Scientist: This site on a bacterial host attachment protein mixes exposed strand backbone, nonpolar side chains and scattered charges. How does a 91-residue minibinder cover the greasy parts while giving the polar groups partners to replace water?

The target: MKKEVGLWIDHRKAVIVTIENEVEEIQEIKSNMEKRVRYSSGSRSNSINSSQGSTAEDMRDRKFDNQLGQFYKEIISLIRDADSIWIFGPGEAKGEILNSLKNENLAGLVVGVETVDKMTDRQISAKIRDHYLS

The starting binder: SEEEREAFRNNPKFRHVRWNLNRVKRFAGENDPELVELADELIAADTKAEAREVGERLLAAFRERKKGASGKAREKIQDFIAIIELYLANL

Here is the predicted structure of the unmutated complex.
């Protein structure tokens, strides 16, 4: 039977709603972006006397990109066997994970991309059920 | 053939296209009848060739609108561009 996925995503978390044989599953995956941002700010303060400011910033940028990359890879591993994927969210993360899906030749599974505001898990589930079950 | 046209219209891979194009029409509303017309033409397409031709025109139209857009409207236009690009790539 069909496995249909709705993905709400921003840079802080993803909510994955899977509908298979009319059974709904909800999964939340959190990014480490808040921890990374606070660590980088404190690290920047602690490295004021460092002549390697650009080096520290380069390492922070690479770690930030690796954390987002790992976040997206984890999400993709959970949804790659879907028959259709609908992506929505309030910002740039939905486009970024779409690019990651393109790089893995999975973009053909994407049936929709939609800008929405922040939503509760219940609102996300209702939206996805309306799309797939109506 | 009518059989091929019906198969194209009912292909599960493309069935979400109509839903997305109705979103385009709601986004365009009364202020952008060209987008509404292009969305209607793509909804009516019965072959891959028709869908590609209209889809490329719709994509170009959205790319033009993106140049003048900001804020949430620009994000929605970018979403539509992404979906139209995916649809065209998967024809």
């Amino acid at each position: 039977m069909k496995k249909e996925v709705g993905l709400w995503i921003d840079h802080r978390k993803a909510v994955i709603v899977t509908i298979e044989n009319e059974v709904e599953e909800i999964q939340e995956i959190k990014s480490n972006m808040e921890k990374r941002v606070r660590y980088s700010s404190g690290s920047r303060s602690n490295s004021i006397n460092s002549s390697q400011g650009s080096t520290a910033e380069d390492m922070r940028d690479r770690k930030f990109d690796n954390q987002l990359g790992q976040f997206y890879k984890e999400i993709i591993s959970l949804i790659r066997d879907a028959d259709s994927i609908w992506i929505f969210g309030p910002g740039e993360a939905k486009g970024e994970i779409l690019n990651s899906l393109k790089n893995e030749n999975l973009a053909g599974l994407v049936v929709g991309v939609e800008t929405v505001d922040k939503m509760t898990d219940r609102q996300i589930s209702a939206k996805i059920r309306d799309h797939y079950l109506s | 053939s009518e059989e091929e046209r019906e198969a194209f219209r009912n292909n599960p891979k493309f069935r979400h296209v109509r839903w997305n194009l109705n979103r385009v029409k709601r986004f365009a509303g009364e202020n952008d009848p060209e987008l509404v017309e292009l969305a209607d033409e793509l909804i009516a397409a019965d072959t891959k060739a028709e869908a590609r031709e209209v889809g490329e025109r719709l994509l170009a139209a959205f790319r033009e609108r993106k140049k003048g857009a900001s804020g949430k409207a620009r994000e929605k236009i970018q979403d539509f561009i992404a979906i139209i690009e995916l649809y065209l790539a998967n024809l």

Colleague: Every structure and binding effect here is a computational prediction, not a laboratory measurement. The binder uses helices 2 and 5. From helix 2, W19 rests against target W86 and H131, while N20 and R23 hydrogen-bond to the backbone of target V111 and V113. Helix 5 follows the target from V110 to D117 and also meets its helical residues K94 and L98.

Scientist: Does R15->L/L86->K make the association less stable?

Colleague: Yes, it is predicted to be far less stable. Binder R15, in helix 2, forms a salt bridge with target E4, which leucine cannot do. Binder L86, in helix 5, nestles against target L98, A107 and V110, where lysine's charge is probably unwelcome. The variant has no reliable bound arrangement, and either mutation could be responsible.

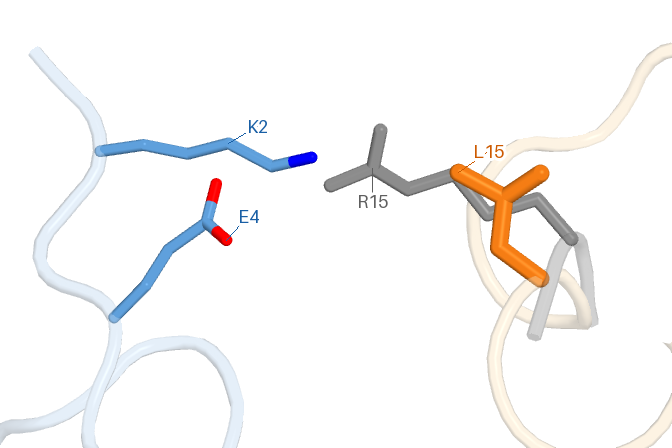
R15->L is overlaid on the earlier pose near target K2 and E4, with the old side chain gray, the new one orange and target residues blue. Here and below, any dashes link polar atoms that lie close in one sampled model; the text goes by what most predictions agree on, which may be fewer bonds.

Scientist: Can you tell me whether R23->H/D79->N improves affinity?

Colleague: No, predicted affinity drops sharply. Binder D79, in helix 5, makes a salt bridge with target K94 and hydrogen-bonds to target T115, including its backbone. Asparagine keeps the shape but loses the charge, and histidine may be too short to reach the target V113 backbone. The variant's placement is uncertain, so both explanations are inferences.

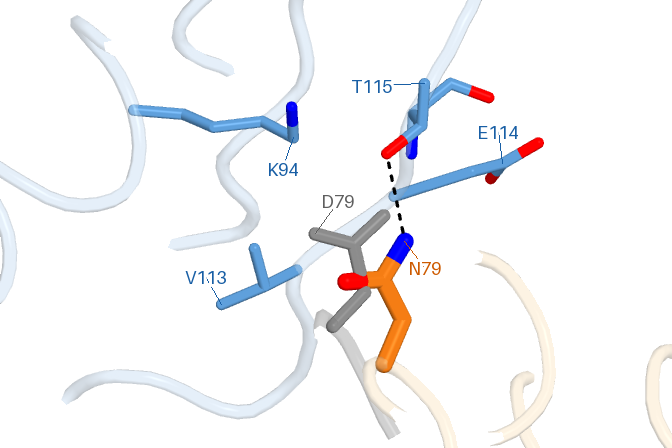
D79->N is shown with target K94, V113, E114 and T115.

Scientist: Is R23->I/K72->N/D79->P/E85->D something I'd regret ordering, binding-wise?

Colleague: Probably; modelled binding gets much worse, with no clear docking position. The variant removes the side chains that bond to target V113, D117 and K94, and proline may also distort helix 5. Binder E85 has no lasting target contact to lose.

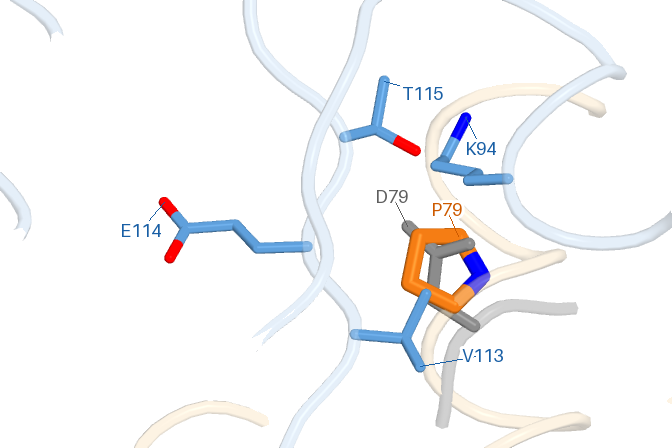
D79->P appears beside target K94, V113, E114 and T115.

Scientist: Does E75->N/L86->D improve binding to the target?

Colleague: No, it makes predicted binding far worse. Binder E75, in helix 5, leans on target T115, and asparagine has less reach. Aspartate at 86 would put a charge against the nonpolar patch around target L98, probably shedding water with little in return. No dependable complex emerges to confirm that.

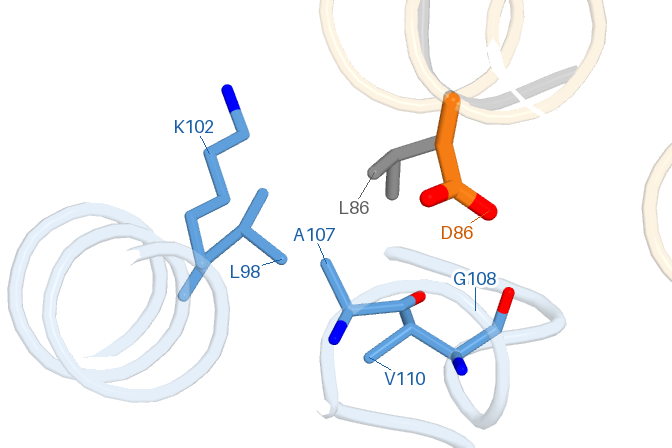
L86->D is overlaid on the earlier pose among target L98, K102, A107, G108 and V110.

Scientist: How would R15->E/I83->Y change the interaction?

Colleague: It is expected to weaken it. Glutamate at 15 swaps the salt bridge to target E4 for one to target K2, whose like charge sits near the original arginine. In helix 5, I83 lies against target G112 and V113, whereas tyrosine only grazes target V111. The lost packing may outweigh any electrostatic relief.

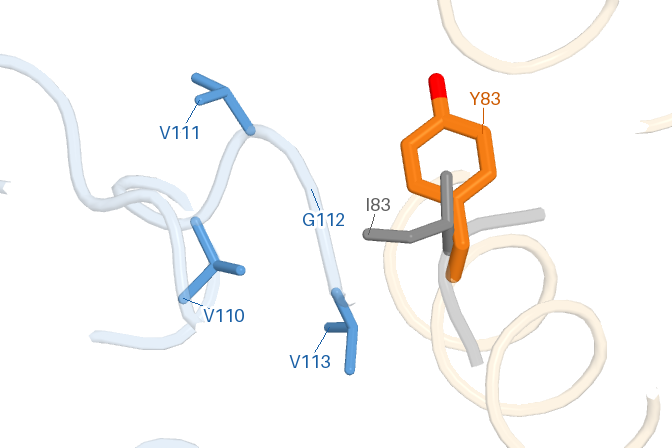
I83->Y is shown with target V110, V111, G112 and V113.

Scientist: Does R15->E/R23->K destabilize the complex?

Colleague: Yes, the computed association is less stable, and its geometry is uncertain. Reversing the charge at 15 again gives up the pairing with target E4. Lysine keeps the charge at 23 but lacks arginine's broad hydrogen-bonding head, which may matter at the target V113 backbone.

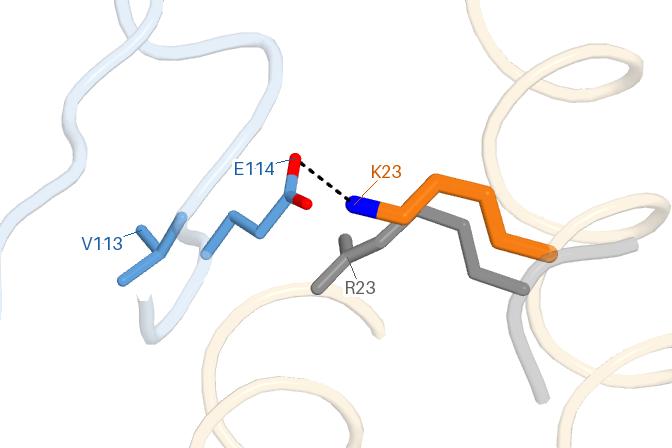
R23->K appears next to target V113 and E114.

Scientist: Would affinity improve with R15->Y/H16->F?

Colleague: No, predicted affinity falls steeply. Binder H16, in helix 2, fits against target V111, H131 and Y132 and hydrogen-bonds to that H131. Phenylalanine offers a ring without the polar nitrogens, and tyrosine at 15 cannot keep the salt bridge. Either loss may count, but the variant cannot be placed reliably.

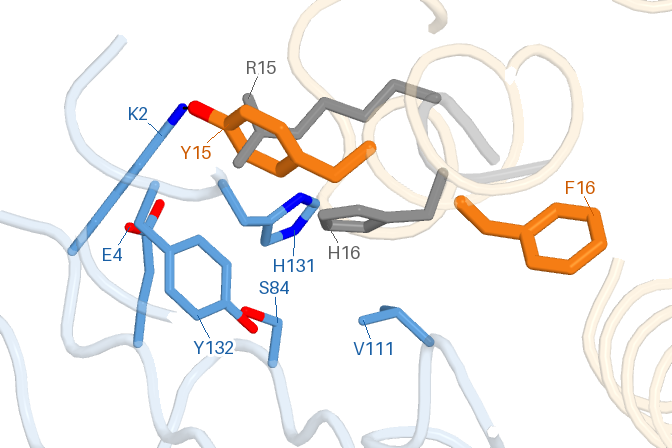
R15->Y/H16->F is shown with target K2, E4, S84, V111, H131 and Y132.

Scientist: Would I regret ordering L86->I/N90->Q?

Colleague: No, it improves predicted binding and becomes the current lead. Isoleucine keeps the nonpolar contacts with target L98, A107 and V110. Near the end of helix 5, N90 only brushes target A107 and G108, while the longer glutamine hydrogen-bonds to the G108 backbone. Binder I83 also gains contact with target V110 and V111, suggesting a snugger fit, though neither mutation can take sole credit.

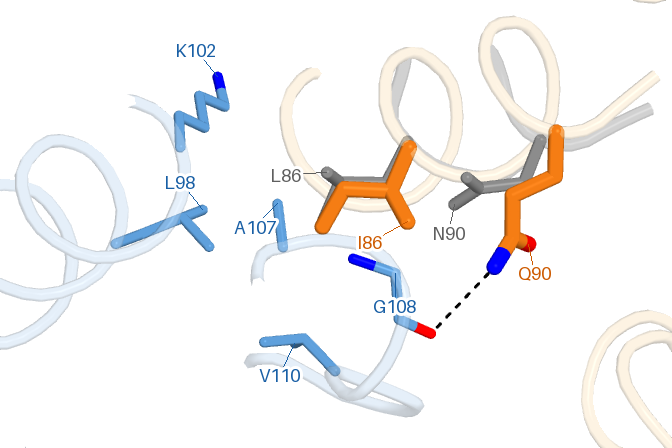
L86->I/N90->Q appears with target L98, K102, A107, G108 and V110.

Scientist: On that lead, does D79->N/I86->T improve binding?

Colleague: No, modelled binding is far worse, without a settled pose. Asparagine again removes the charge facing target K94. Threonine branches like isoleucine but is smaller and carries a hydroxyl, probably a poor match for target L98 and V110.

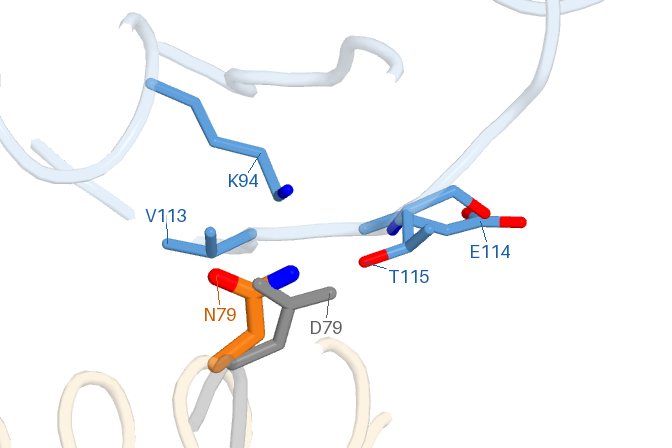
D79->N is overlaid on the earlier pose beside target K94, V113, E114 and T115.

Scientist: What would E3->A/E75->Q do to the interaction?

Colleague: It is predicted to strengthen it, so both mutations join the current lead. Position 3, in helix 1, has no persistent target contact before or after. Glutamine at 75 rests on target T115 just as glutamate does, and binder R23 gains contact with target W86. Shedding negative charge might help near the target's acidic residues, but the contacts don't clearly explain the gain.

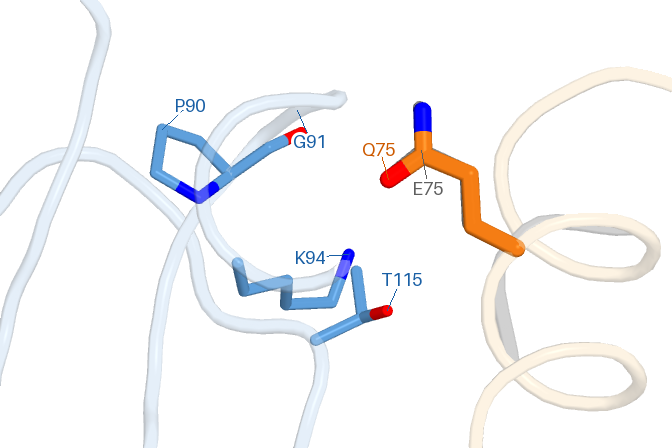
E75->Q is shown with target P90, G91, K94 and T115.

Scientist: Does D79->H/I86->V make the association less stable?

Colleague: Yes, much less stable in the prediction, which finds no convincing bound position. Histidine cannot reproduce aspartate's negative charge at target K94 and may disturb the hydrogen bonds to target T115. Valine stays nonpolar but has less bulk to offer target L98 and V110.

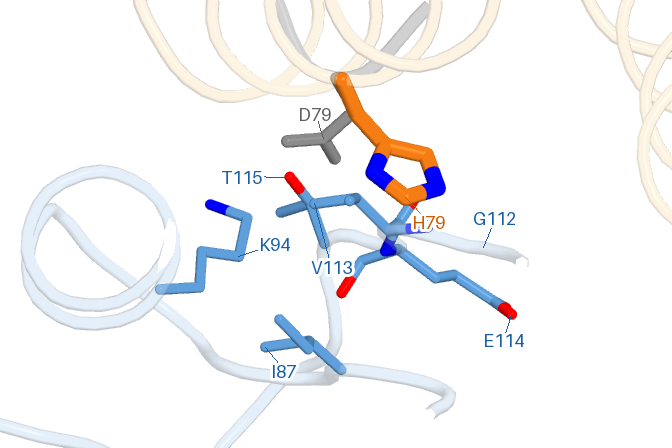
D79->H is overlaid on the earlier pose with target I87, K94 and G112 through T115.

Scientist: Can you tell me whether N22->G/K72->R/K76->H/Q90->Y raises affinity?

Colleague: Yes, predicted affinity improves, and this variant becomes the current lead. In helix 5, arginine at 72 keeps the salt bridge to target D117 and adds contact with target T115. Tyrosine at 90 trades the backbone hydrogen bond for packing against target A107 and G108. Binder D79 also settles against target T115. Position 76 only skims that threonine either way, and position 22, in helix 2, still makes no stable contact. The added packing is a plausible cause, but no mutation is isolated.

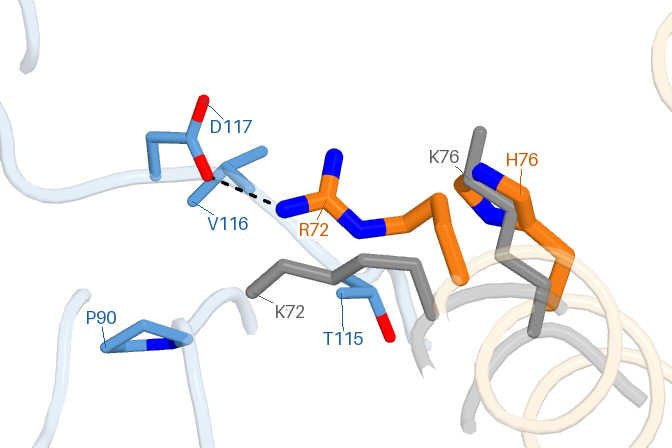
K72->R/K76->H appears with target P90, T115, V116 and D117.

Scientist: Binding-wise, is K13->F/Q75->F/A82->E/I86->N an order I'd regret?

Colleague: Probably; computed binding is far worse and the pose unresolved. In the current lead, Q75 hydrogen-bonds to the target P90 backbone, which phenylalanine's side chain cannot do. Binder K13 and A82 lightly touch target G108 and L98, respectively. Glutamate at 82 and asparagine at 86 would crowd that leucine with polar groups, which likely suits it poorly.

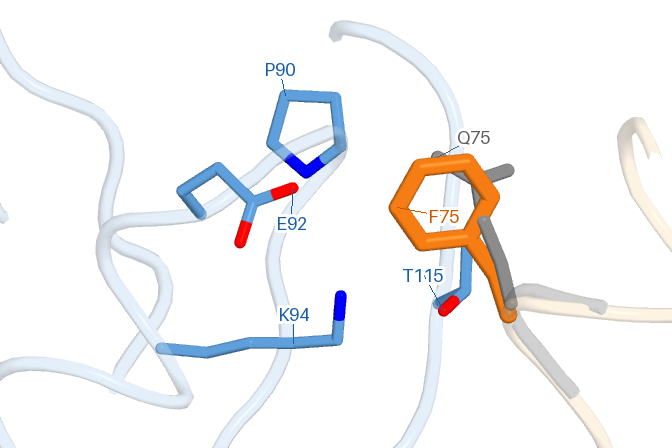
Q75->F is overlaid on the earlier pose near target P90, E92, K94 and T115.

Scientist: Does I83->R/E85->A improve binding?

Colleague: No, it makes predicted binding much worse. Binder I83 covers target V110, V111 and G112. Arginine keeps only V111, adding a hydrogen bond to its backbone, while binder R23 loses its bond to target V113. Alanine at 85 gives up just a faint contact with target K102. The new bond apparently cannot repay these losses.

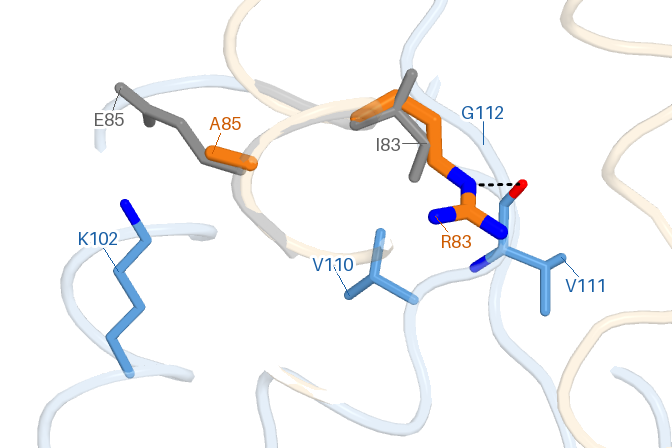
I83->R/E85->A is shown with target K102, V110, V111 and G112.

Scientist: How would H16->W/R23->L change the interaction?

Colleague: It would weaken it, by the prediction. Tryptophan at 16 keeps contact with target V111 and Y132 and extends to target H131. Leucine at 23, however, loses the hydrogen bond to the target V113 backbone and scarcely reaches target E114. That may cost more than the larger ring supplies, though tryptophan's own effect is unknown.

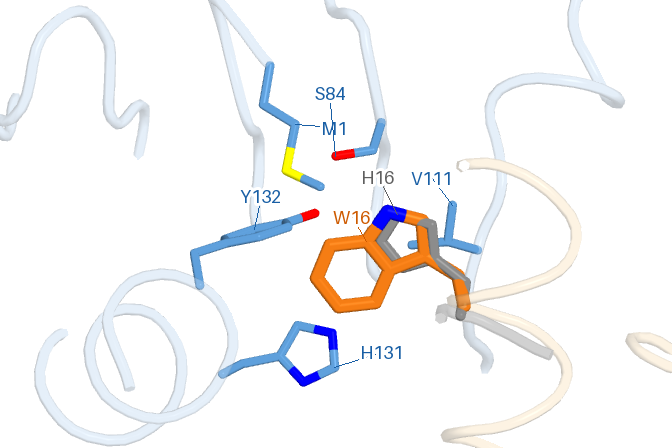
H16->W appears with target M1, S84, V111, H131 and Y132.

Scientist: Is the association less stable with K13->H/R23->F/D79->F/I86->Y?

Colleague: Yes, it is predicted to be far less stable, with no trustworthy geometry. Phenylalanines at 23 and 79 cannot supply the polar links to target V113, K94 and T115. Tyrosine at 86 may be too bulky beside target L98 and V110, while binder K13 has only a marginal contact at stake.

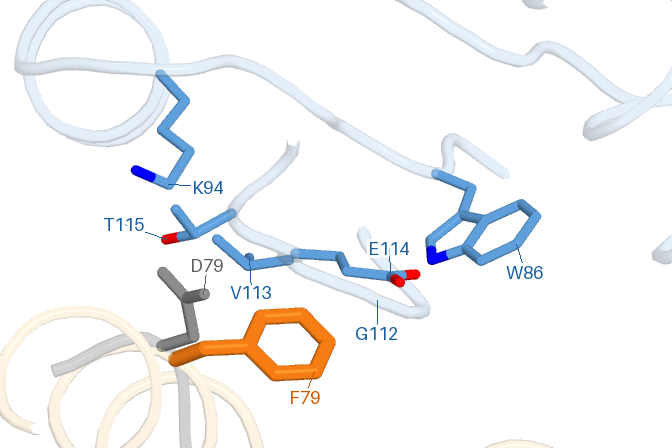
D79->F is overlaid on the earlier pose with target W86, K94 and G112 through T115.

Scientist: Would K13->E/R15->A/R72->Y/D79->K improve affinity?

Colleague: No, expected affinity drops greatly. Beyond changing the peripheral K13, the variant removes the binder's salt-bridge partners for target E4, D117 and K94. Lysine at 79 would also face a like charge in target K94. Repulsion is plausible, but there is no well-defined complex to show it.

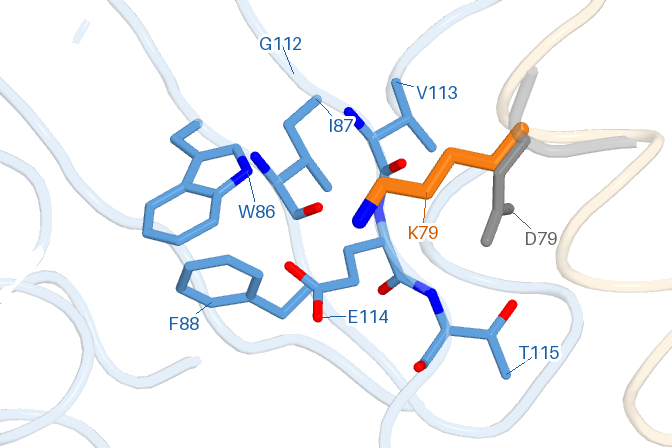
D79->K is overlaid on the earlier pose with target W86, I87, F88 and G112 through T115.

Scientist: Which design comes out best overall?

Colleague: The one carrying E3->A/N22->G/K72->R/E75->Q/K76->H/L86->I/N90->Y relative to the start. Its predicted binding is far better than the starting binder's, and its interface is modelled with confidence.

Its sequence: SEAEREAFRNNPKFRHVRWNLGRVKRFAGENDPELVELADELIAADTKAEAREVGERLLAAFRERKKGASGRARQHIQDFIAIIEIYLAYL

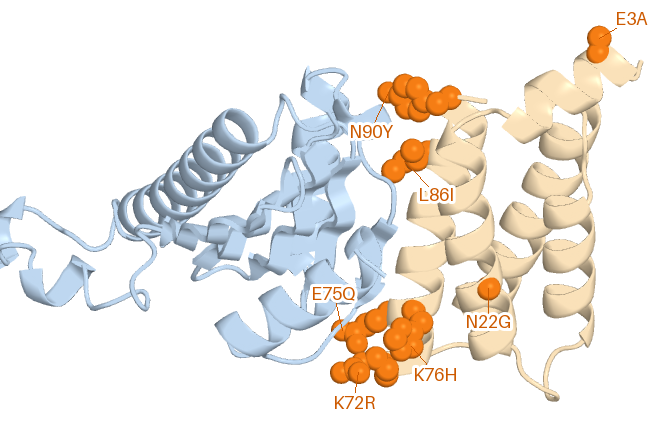
The whole final complex shows the target in pale blue and the binder in pale orange, with side chains that differ from the start as orange spheres.

Scientist: So what does this target want from a binder?

Colleague: The predictions favor polar side chains that bond to its strand backbone, with nonpolar packing alongside. On binder helix 5, that means aspartate at 79 for target K94 and T115, and isoleucines at 83 and 86 for the surface formed by target L98 and V110 through G112. Around these, the best design has arginine at 72 for target D117, glutamine at 75 for target P90 and T115, and tyrosine at 90 over target A107 and G108.

On helix 2, they favor keeping R23 on the target V113 backbone, R15 beside target E4 and H16 against target V111 and Y132. Binder W19 and N20 keep their contacts, but no variant tests them.

They disfavor variants that replace binder D79 or R23, put polar or charged residues at 86, or put tyrosine or arginine at 83. These mutations always come with others, so the recurring patterns deserve more trust than any verdict on a single residue.